Student: The target is a bacterial nucleotidyltransferase, with this sequence: MAYKSRSSPARQRAKPNSPAADELRRRIATDAARIMAEEGVRDFQSAKRKAAARLGLPETRHLPGNNEVDSALQEHLRLFHGGSLIQSVRRLRELAAEAMRFLARFEPRLVGPVLSGTVTPASAIELHLTADTAEEIGFWLQEHSIPYELTDRRLRFGGDRQATFPAYRFTADDVPVELCIFDRLEAREAPLSPVDGKPMKRANLREVENLMSEAAGP

The starting binder is a nanobody: QVQLVESGGGVVQPGRSLRLSCAASGFIKRIIIMGWYRQAPGKQRELVARIITFNGLINYADSVKGRFTISRDNSKNTMYLQMNSLKPEDTAVYYCAAVRVLPNGDEYEHWGQGTQVTVSS

A model of the two together, with the target as the first chain:
């Protein structure tokens, strides 16, 4: 089951800039980052809620932004996982490129932590695919006897729009792979990043291969 | 521009074994599927076994399951077909095949020249 990212449900009844609220948000961000890095939680909201619950404040309205958690996660990975992070990113990007070649007919684009380099042991290869119908992906996977789970993914767009897209999940070499399917019109607009609310970075196969060549240099 | 070179064919008695090899060269990074096909006289070419490169998933034709094993040596870019318990009906020209993708997503099939396998008393 995929966790969905949302804007914070806490609507500004408390003073957001009090020293106590700031301290709580920072503590939750640090704990959420550790949970994501160490315990296999991929969803920001789930990690924040778990962190808050562990502090005895499961219903607090003082949750950090996803960008604050992501910043804490990057620092945690750098401090405690630096050497293994480089190898993990390299391995996952190589596997992503292989999957993208297999799916090349669907114009795949890599998104998410494997693209950004902020991987944890639980990170999935996340691909956006373009097809006239989502069933084309299912037929391709079935033709090649690849077992998969059909599900959906809710994504945000500019203007506070949200939409639900068909998604396929399977594994490759024990790594989760998640495919989100867009038709050609839908593929024109990048969804918003759950981290910073800006259009997601998306890389095609050539861009991924270039990224791997730059990382493998010196 | 993938080149596939098969070897290992020959004449054997029923119940014996052969091992076919396929060495791949050229633009091998873009190969997504490799496999073995065979064509007996007067019949259509049929799949024997294949490997999907990104996840290693293998499929066999029902007629060869339990007798044939496909494998790969990634260090040598070589694919193998171990054929055990050979039967006269396995007599065919065996072809190595690969599917390669172009940068625009188009797929190309590449075929070797074939190697003859004959199983006879």
């Amino acid at each position: 089951m995929a966790y969905k990212s949302r804007s914070s449900p806490a609507r500004q009844r408390a003073k957001p800039n009090s020293p106590a609220a700031d301290e709580l948000r920072r503590r939750i961000a640090t704990d959420a980052a550790r949970i994501m890095a160490e315990e296999g939680v991929r969803d920001f909201q789930s990690a924040k809620r778990k962190a808050a619950a562990r502090l005895g404040l499961p219903e607090t309205r003082h949750l950090p932004g996803n960008n604050e958690v992501d910043s804490a996660l990057q620092e945690h990975l750098r401090l405690f996982h630096g050497g293994s992070l480089i190898q993990s990113v390299r391995r996952l990007r190589e596997l992503a490129a292989e999957a993208m070649r297999f799916l090349a007919r669907f114009e795949p684009r890599l998104v998410g932590p494997v693209l950004s380099g902020t991987v944890t042991p639980a990170s999935a290869i996340e691909l956006h695919l373009t097809a006239d119908t989502a069933e084309e992906i299912g037929f391709w996977l079935q033709e090649h006897s690849i077992p998969y789970e059909l599900t959906d993914r809710r994504l945000r767009f500019g203007g506070d729009r949200q939409a639900t897209f068909p998604a396929y999940r399977f594994t490759a070499d024990d790594v989760p792979v998640e495919l989100c399917i867009f038709d050609r019109l839908e593929a024109r607009e990048a969804p918003l990043s759950p981290v910073d609310g800006k259009p997601m970075k998306r890389a095609n196969l050539r861009e991924v291969e270039n990224l791997m060549s730059e990382a493998a240099g010196p | 521009q993938v080149q596939l070179v098969e070897s290992g064919g020959g004449v054997v008695q029923p119940g014996r074994s052969l091992r076919l090899s396929c060495a791949a060269s050229g633009f091998i990074k873009r190969i997504i599927i490799m496999g073995w096909y065979r064509q007996a006289p007067g019949k259509q070419r049929e799949l024997v076994a294949r490997i999907i490169t990104f996840n290693g998933l293998i499929n066999y034709a029902d007629s060869v399951k339990g007798r044939f094993t496909i494998s790969r040596d990634n260090s040598k870019n070589t694919m193998y077909l171990q054929m055990n318990s050979l039967k006269p009906e396995d007599t065919a020209v065996y072809y190595c095949a690969a599917v390669r993708v172009l940068p625009n997503g188009d797929e190309y099939e590449h075929w070797g020249q074939g190697t003859q396998v004959t199983v006879s008393s």

Where does it sit?

Tutor: On a largely helical patch comprising target residues Glu98 to Arg105 and Trp140 to Ile146, with Phe170 and Ala172 on a nearby strand. Both chains are numbered sequentially, without an antibody scheme. Every statement about binding here rests on a predicted score for the interface, and the structures too are computed rather than measured.

Student: With the starting design as the reference, what does N59Q in CDR2 do?

Tutor: Predicted binding is essentially unchanged, so the reference stays. Binder Asn59 hydrogen-bonds to target Ser145, whereas the longer glutamine finds no lasting partner. That bond seems to contribute little.

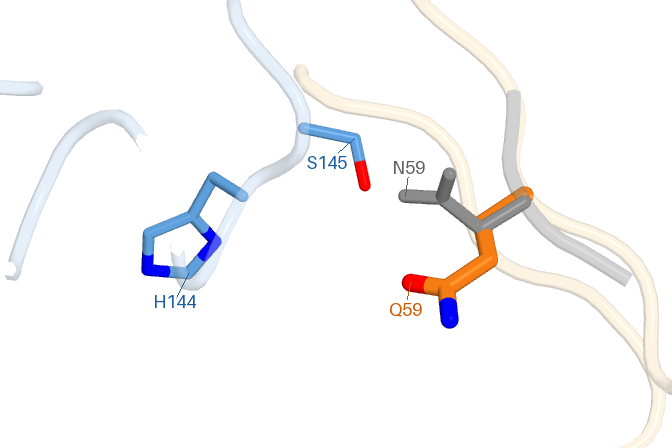
N59Q beside target His144 and Ser145, with the old side chain gray, the new one orange and target residues blue. Throughout, dashed lines are the polar contacts of just the one model drawn; the text follows the consensus of the predictions, so the two can differ.

Student: And L57H, in the same loop?

Tutor: The calculation disfavors it. Binder Leu57 rests against target Ser145 and Ile146, while the histidine mutant cannot be placed reliably. A polar ring may be a poor substitute for leucine beside that isoleucine.

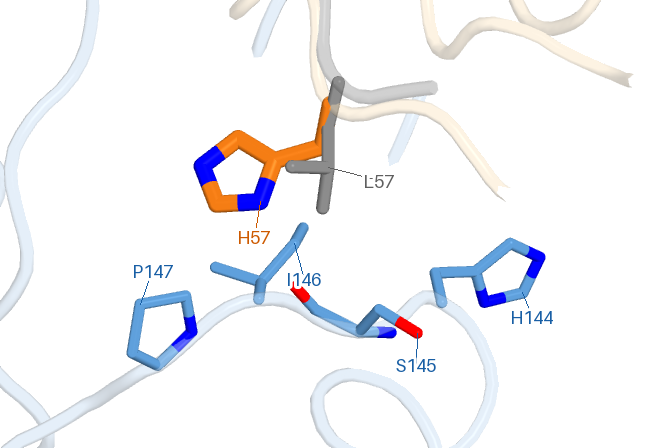
L57H with target His144, Ser145, Ile146 and Pro147.

Student: What about T53I, also in CDR2?

Tutor: It is far superior by the score and becomes the reference. The replacement makes the side chain more hydrophobic while keeping it branched. Yet threonine and isoleucine both only graze target Glu98, so the contacts do not explain the gain.

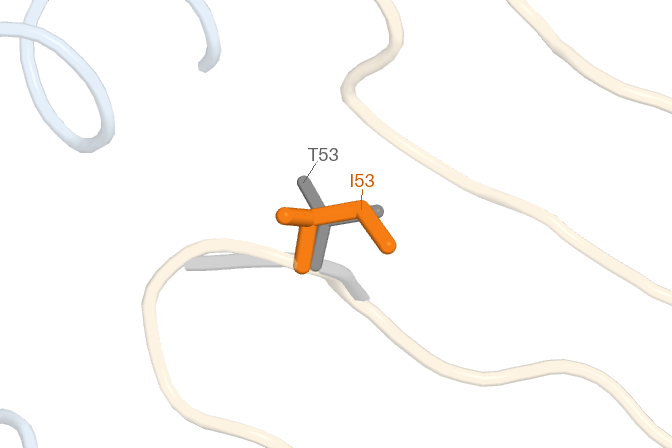
T53I, with no target residue near enough to be drawn.

Student: Keeping Ile53, how does K29E in CDR1 fare with V101W in CDR3?

Tutor: Predicted binding is greatly reduced. In the reference, binder Lys29 makes a backbone hydrogen bond to target Arg101, and binder Val101 lies against target Arg101 and Ala104. The mutant has no dependable pose. Tryptophan may be too bulky here, but its effect cannot be separated from that of the charge reversal.

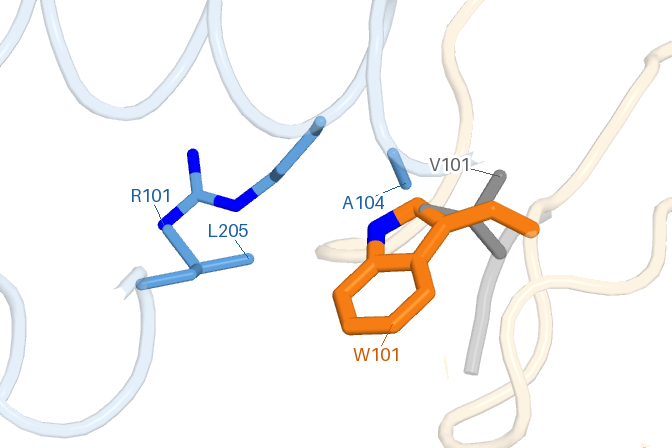
V101W with target Arg101, Ala104 and Leu205.

Student: What happens with I52M in CDR2?

Tutor: It is predicted to diminish binding sharply. Binder Ile52 nestles among target Phe102, His144 and Ile146, and with methionine the complex becomes uncertain. Since both side chains are hydrophobic, the compact, branched shape probably matters.

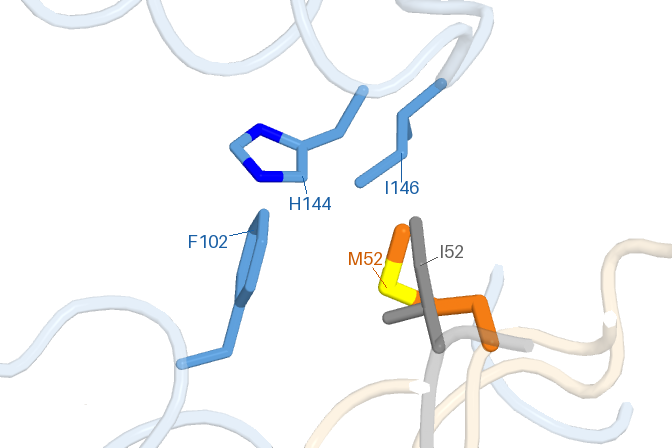
I52M with target Phe102, His144 and Ile146.

Student: And E107Y in CDR3?

Tutor: Predicted binding is improved, and this mutant is the new reference. Binder Glu107 forms a salt bridge with target Arg105. Tyrosine gives that up, but hydrogen-bonds to the target backbone at Phe102, Ala104 and Arg105, and lies against Arg105 and Trp140. Binder Arg50 also picks up packing against target His144. A ring that covers surface while its hydroxyl reaches the backbone apparently outweighs the charge pair.

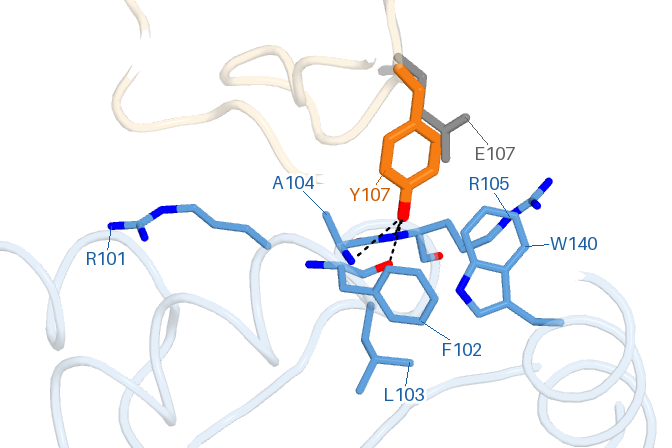
E107Y with target Arg101 through Arg105 and Trp140.

Student: With Ile53 and Tyr107 in place, what comes of L57D plus Y107N?

Tutor: That mutant is far inferior by the score. It has no trustworthy pose, so its contacts are unknown. Aspartate would put a charge where leucine meets target Ile146, and asparagine lacks the ring that meets target Trp140. Either replacement, or both, could be responsible.

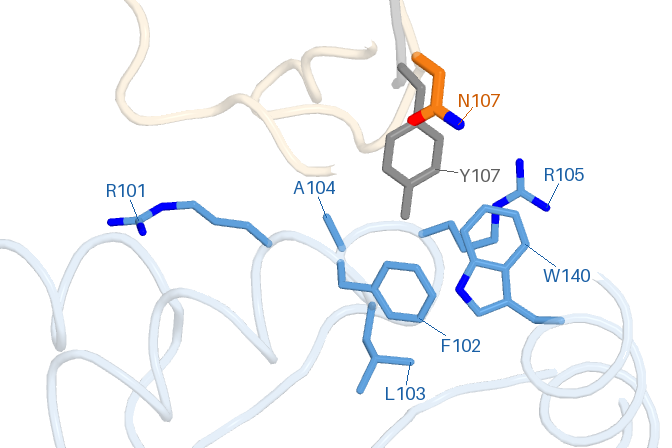
Y107N with target Arg101 through Arg105 and Trp140.

Student: How about F54W in CDR2 together with G105R in CDR3?

Tutor: The pair is strongly disfavored by the calculation. Binder Phe54 occupies a pocket lined by target Glu98, Ala99, Phe102, Ile146, Phe170 and Ala172. Tryptophan keeps most of these neighbors, but loses Ile146 and reaches target Val177. Binder Gly105 only brushes target Ala104 and Arg105, whereas the new arginine lies against target Ala104 and Glu107, forming a salt bridge with the latter. Perhaps the larger ring fits awkwardly, or the loop needs glycine's flexibility. Added contacts alone do not ensure a better prediction.

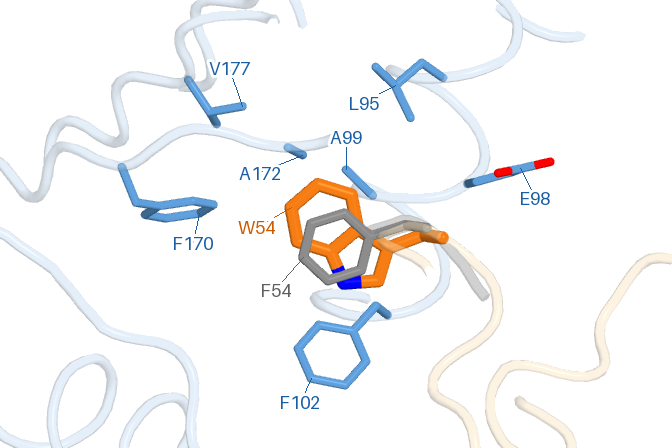
F54W with target Leu95, Glu98, Ala99, Phe102, Phe170, Ala172 and Val177.

Student: What does L57F do?

Tutor: It reduces predicted binding. Phenylalanine keeps leucine's contacts with target Ser145 and Ile146 and adds Pro147, while binder Asn59 regains a hydrogen bond to target Ser145. Those contacts do not account for the decline.

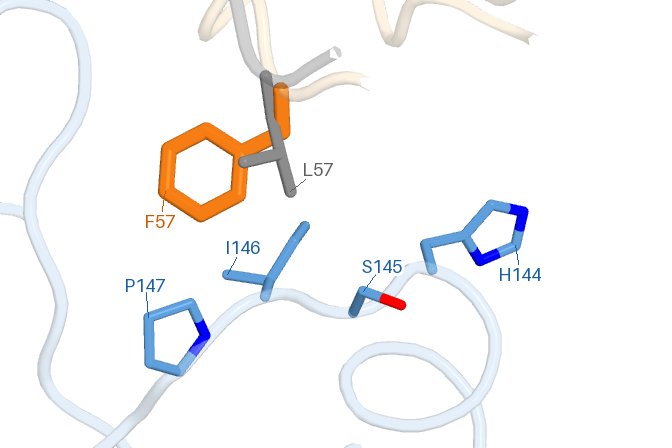
L57F with target His144, Ser145, Ile146 and Pro147.

Student: And L57Q combined with Y107I?

Tutor: Predicted binding falls steeply, and no reliable arrangement emerges. Glutamine would bring a polar amide to target Ile146, and isoleucine has no hydroxyl to offer the target backbone. Both are plausible costs, and this mutant does not distinguish them.

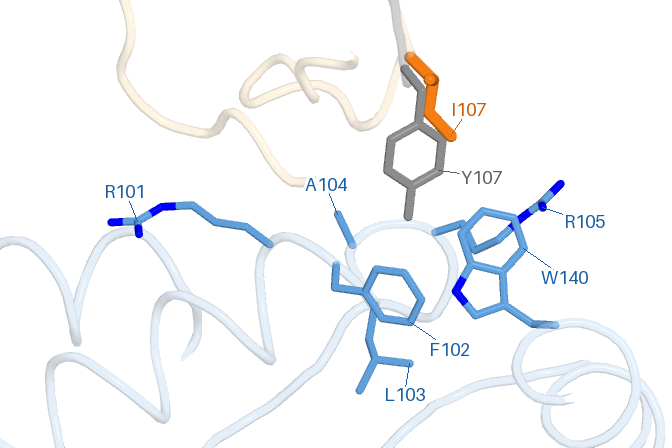
Y107I, overlaid on the reference pose, with target Arg101 through Arg105 and Trp140.

Student: What about Y107R by itself?

Tutor: By the score it is far inferior. Its placement is uncertain, but arginine would bring a positive charge near target Arg105 while removing tyrosine's ring and hydroxyl. As a single replacement, it shows that the prediction is sensitive to this binder position in its own right.

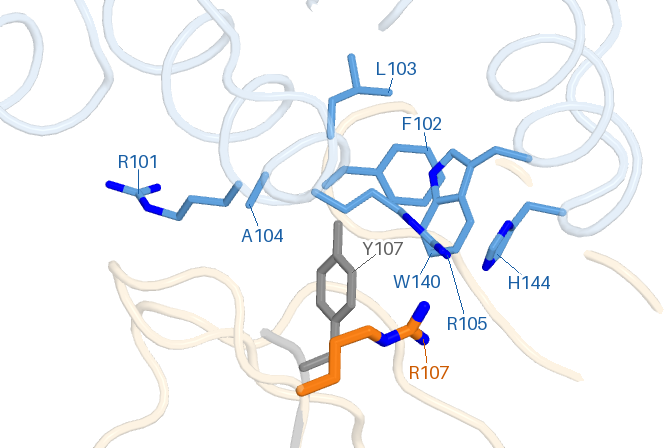
Y107R with target Arg101 through Arg105, Trp140 and His144.

Student: How does F54V compare with the reference?

Tutor: It is predicted to diminish binding. Valine still touches target Glu98, Ala99 and Phe102, but no longer reaches Ile146, Phe170 or Ala172. It probably leaves part of the hydrophobic pocket empty.

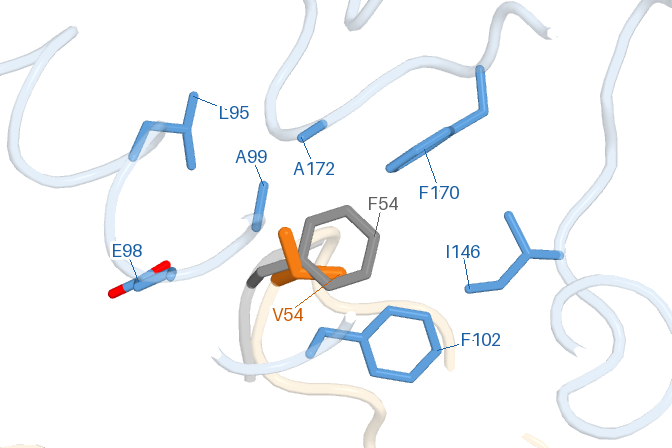
F54V with target Leu95, Glu98, Ala99, Phe102, Ile146, Phe170 and Ala172.

Student: And F54Y?

Tutor: The calculation disfavors it heavily and finds no convincing pose. Tyrosine adds only a hydroxyl, but the mostly nonpolar pocket around target Phe102 and Phe170 may offer that group neither room nor a hydrogen-bond partner.

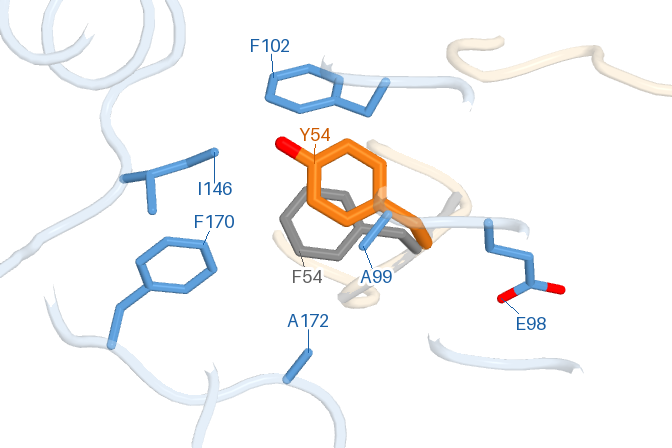
F54Y, overlaid on the reference pose, with target Glu98, Ala99, Phe102, Ile146, Phe170 and Ala172.

Student: What is the result of I32L in CDR1 with V101Y?

Tutor: Predicted binding is much reduced. In the reference, binder Ile32 sits against target Arg101 and Phe102, and binder Val101 against target Arg101 and Ala104. The mutant's contacts cannot be assigned with confidence. Both mutants with a large aromatic at binder position 101 fare badly, which suggests crowding, although each carries a second replacement.

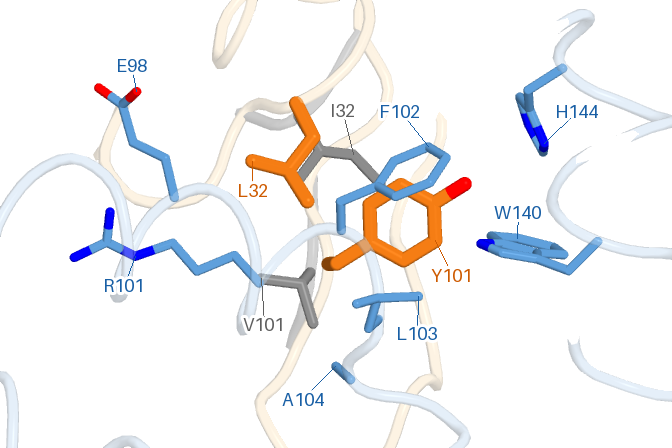
V101Y and I32L, overlaid on the reference pose, with target Glu98, Arg101 through Ala104, Trp140 and His144.

Student: And K29W with Y107Q?

Tutor: This mutant is inferior by the score. In the present reference, binder Lys29 lies against target Arg101, bringing like charges together; tryptophan removes that pairing and makes a backbone hydrogen bond to the arginine. Binder Gln107 still touches target Trp140, but loses tyrosine's hydrogen bonds and its packing against target Arg105. Those losses may outweigh any relief of repulsion, though neither replacement is isolated.

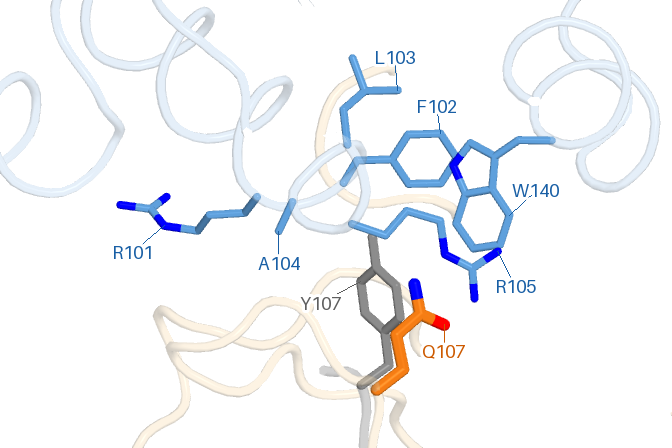
Y107Q with target Arg101 through Arg105 and Trp140.

Student: What about I32V with G56N in CDR2?

Tutor: Together they are predicted to boost binding, and both are kept. Binder Val32 preserves isoleucine's contacts with target Arg101 and Phe102. Where binder Gly56 has no consistent partner, Asn56 hydrogen-bonds to target Asp173, although binder Leu57 loses contact with target Ser145. The new bond is a plausible contributor, but the credit belongs to the pair.

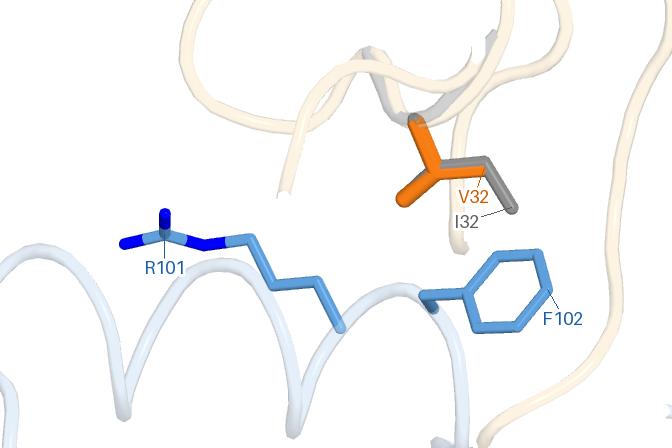
I32V with target Arg101 and Phe102.

Student: Which design ranks highest overall?

Tutor: The one carrying I32V, T53I, G56N and E107Y. It is far superior to the start by the score, and its interface is confidently predicted. Its sequence is: QVQLVESGGGVVQPGRSLRLSCAASGFIKRIVIMGWYRQAPGKQRELVARIIIFNNLINYADSVKGRFTISRDNSKNTMYLQMNSLKPEDTAVYYCAAVRVLPNGDYYEHWGQGTQVTVSS

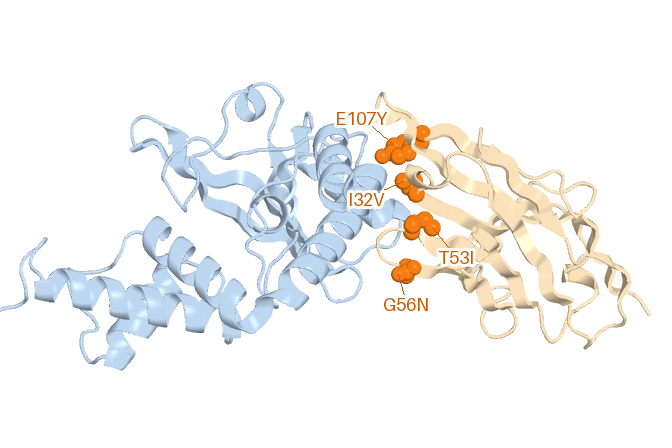
The whole final complex, with the target pale blue, the binder pale orange and side chains that differ from the start as orange spheres.

Student: So what does this target want from a binder?

Tutor: The predictions favor a closely fitted hydrophobic center in CDR2: phenylalanine at binder position 54 in the pocket by target Phe102 and Phe170, branched isoleucine at 52, and leucine at 57 against target Ile146. They also favor isoleucine at 53, for reasons the contacts leave open. In CDR3 they prefer tyrosine at 107, whose ring meets target Arg105 and Trp140 and whose hydroxyl can reach the target backbone.

Around that center, the top design has compact valines at binder positions 32 and 101 against target Arg101. Its polar links join binder Arg30 to target Glu209, binder Arg50 to the backbone of target His144, and binder Asn56 to target Asp173.

The calculation disfavors valine or tyrosine at binder position 54, methionine at 52, histidine or phenylalanine at 57, and arginine at 107. Large aromatics at 101, tryptophan at 54, and aspartate or glutamine at 57 also look best avoided, though that evidence comes only from paired replacements.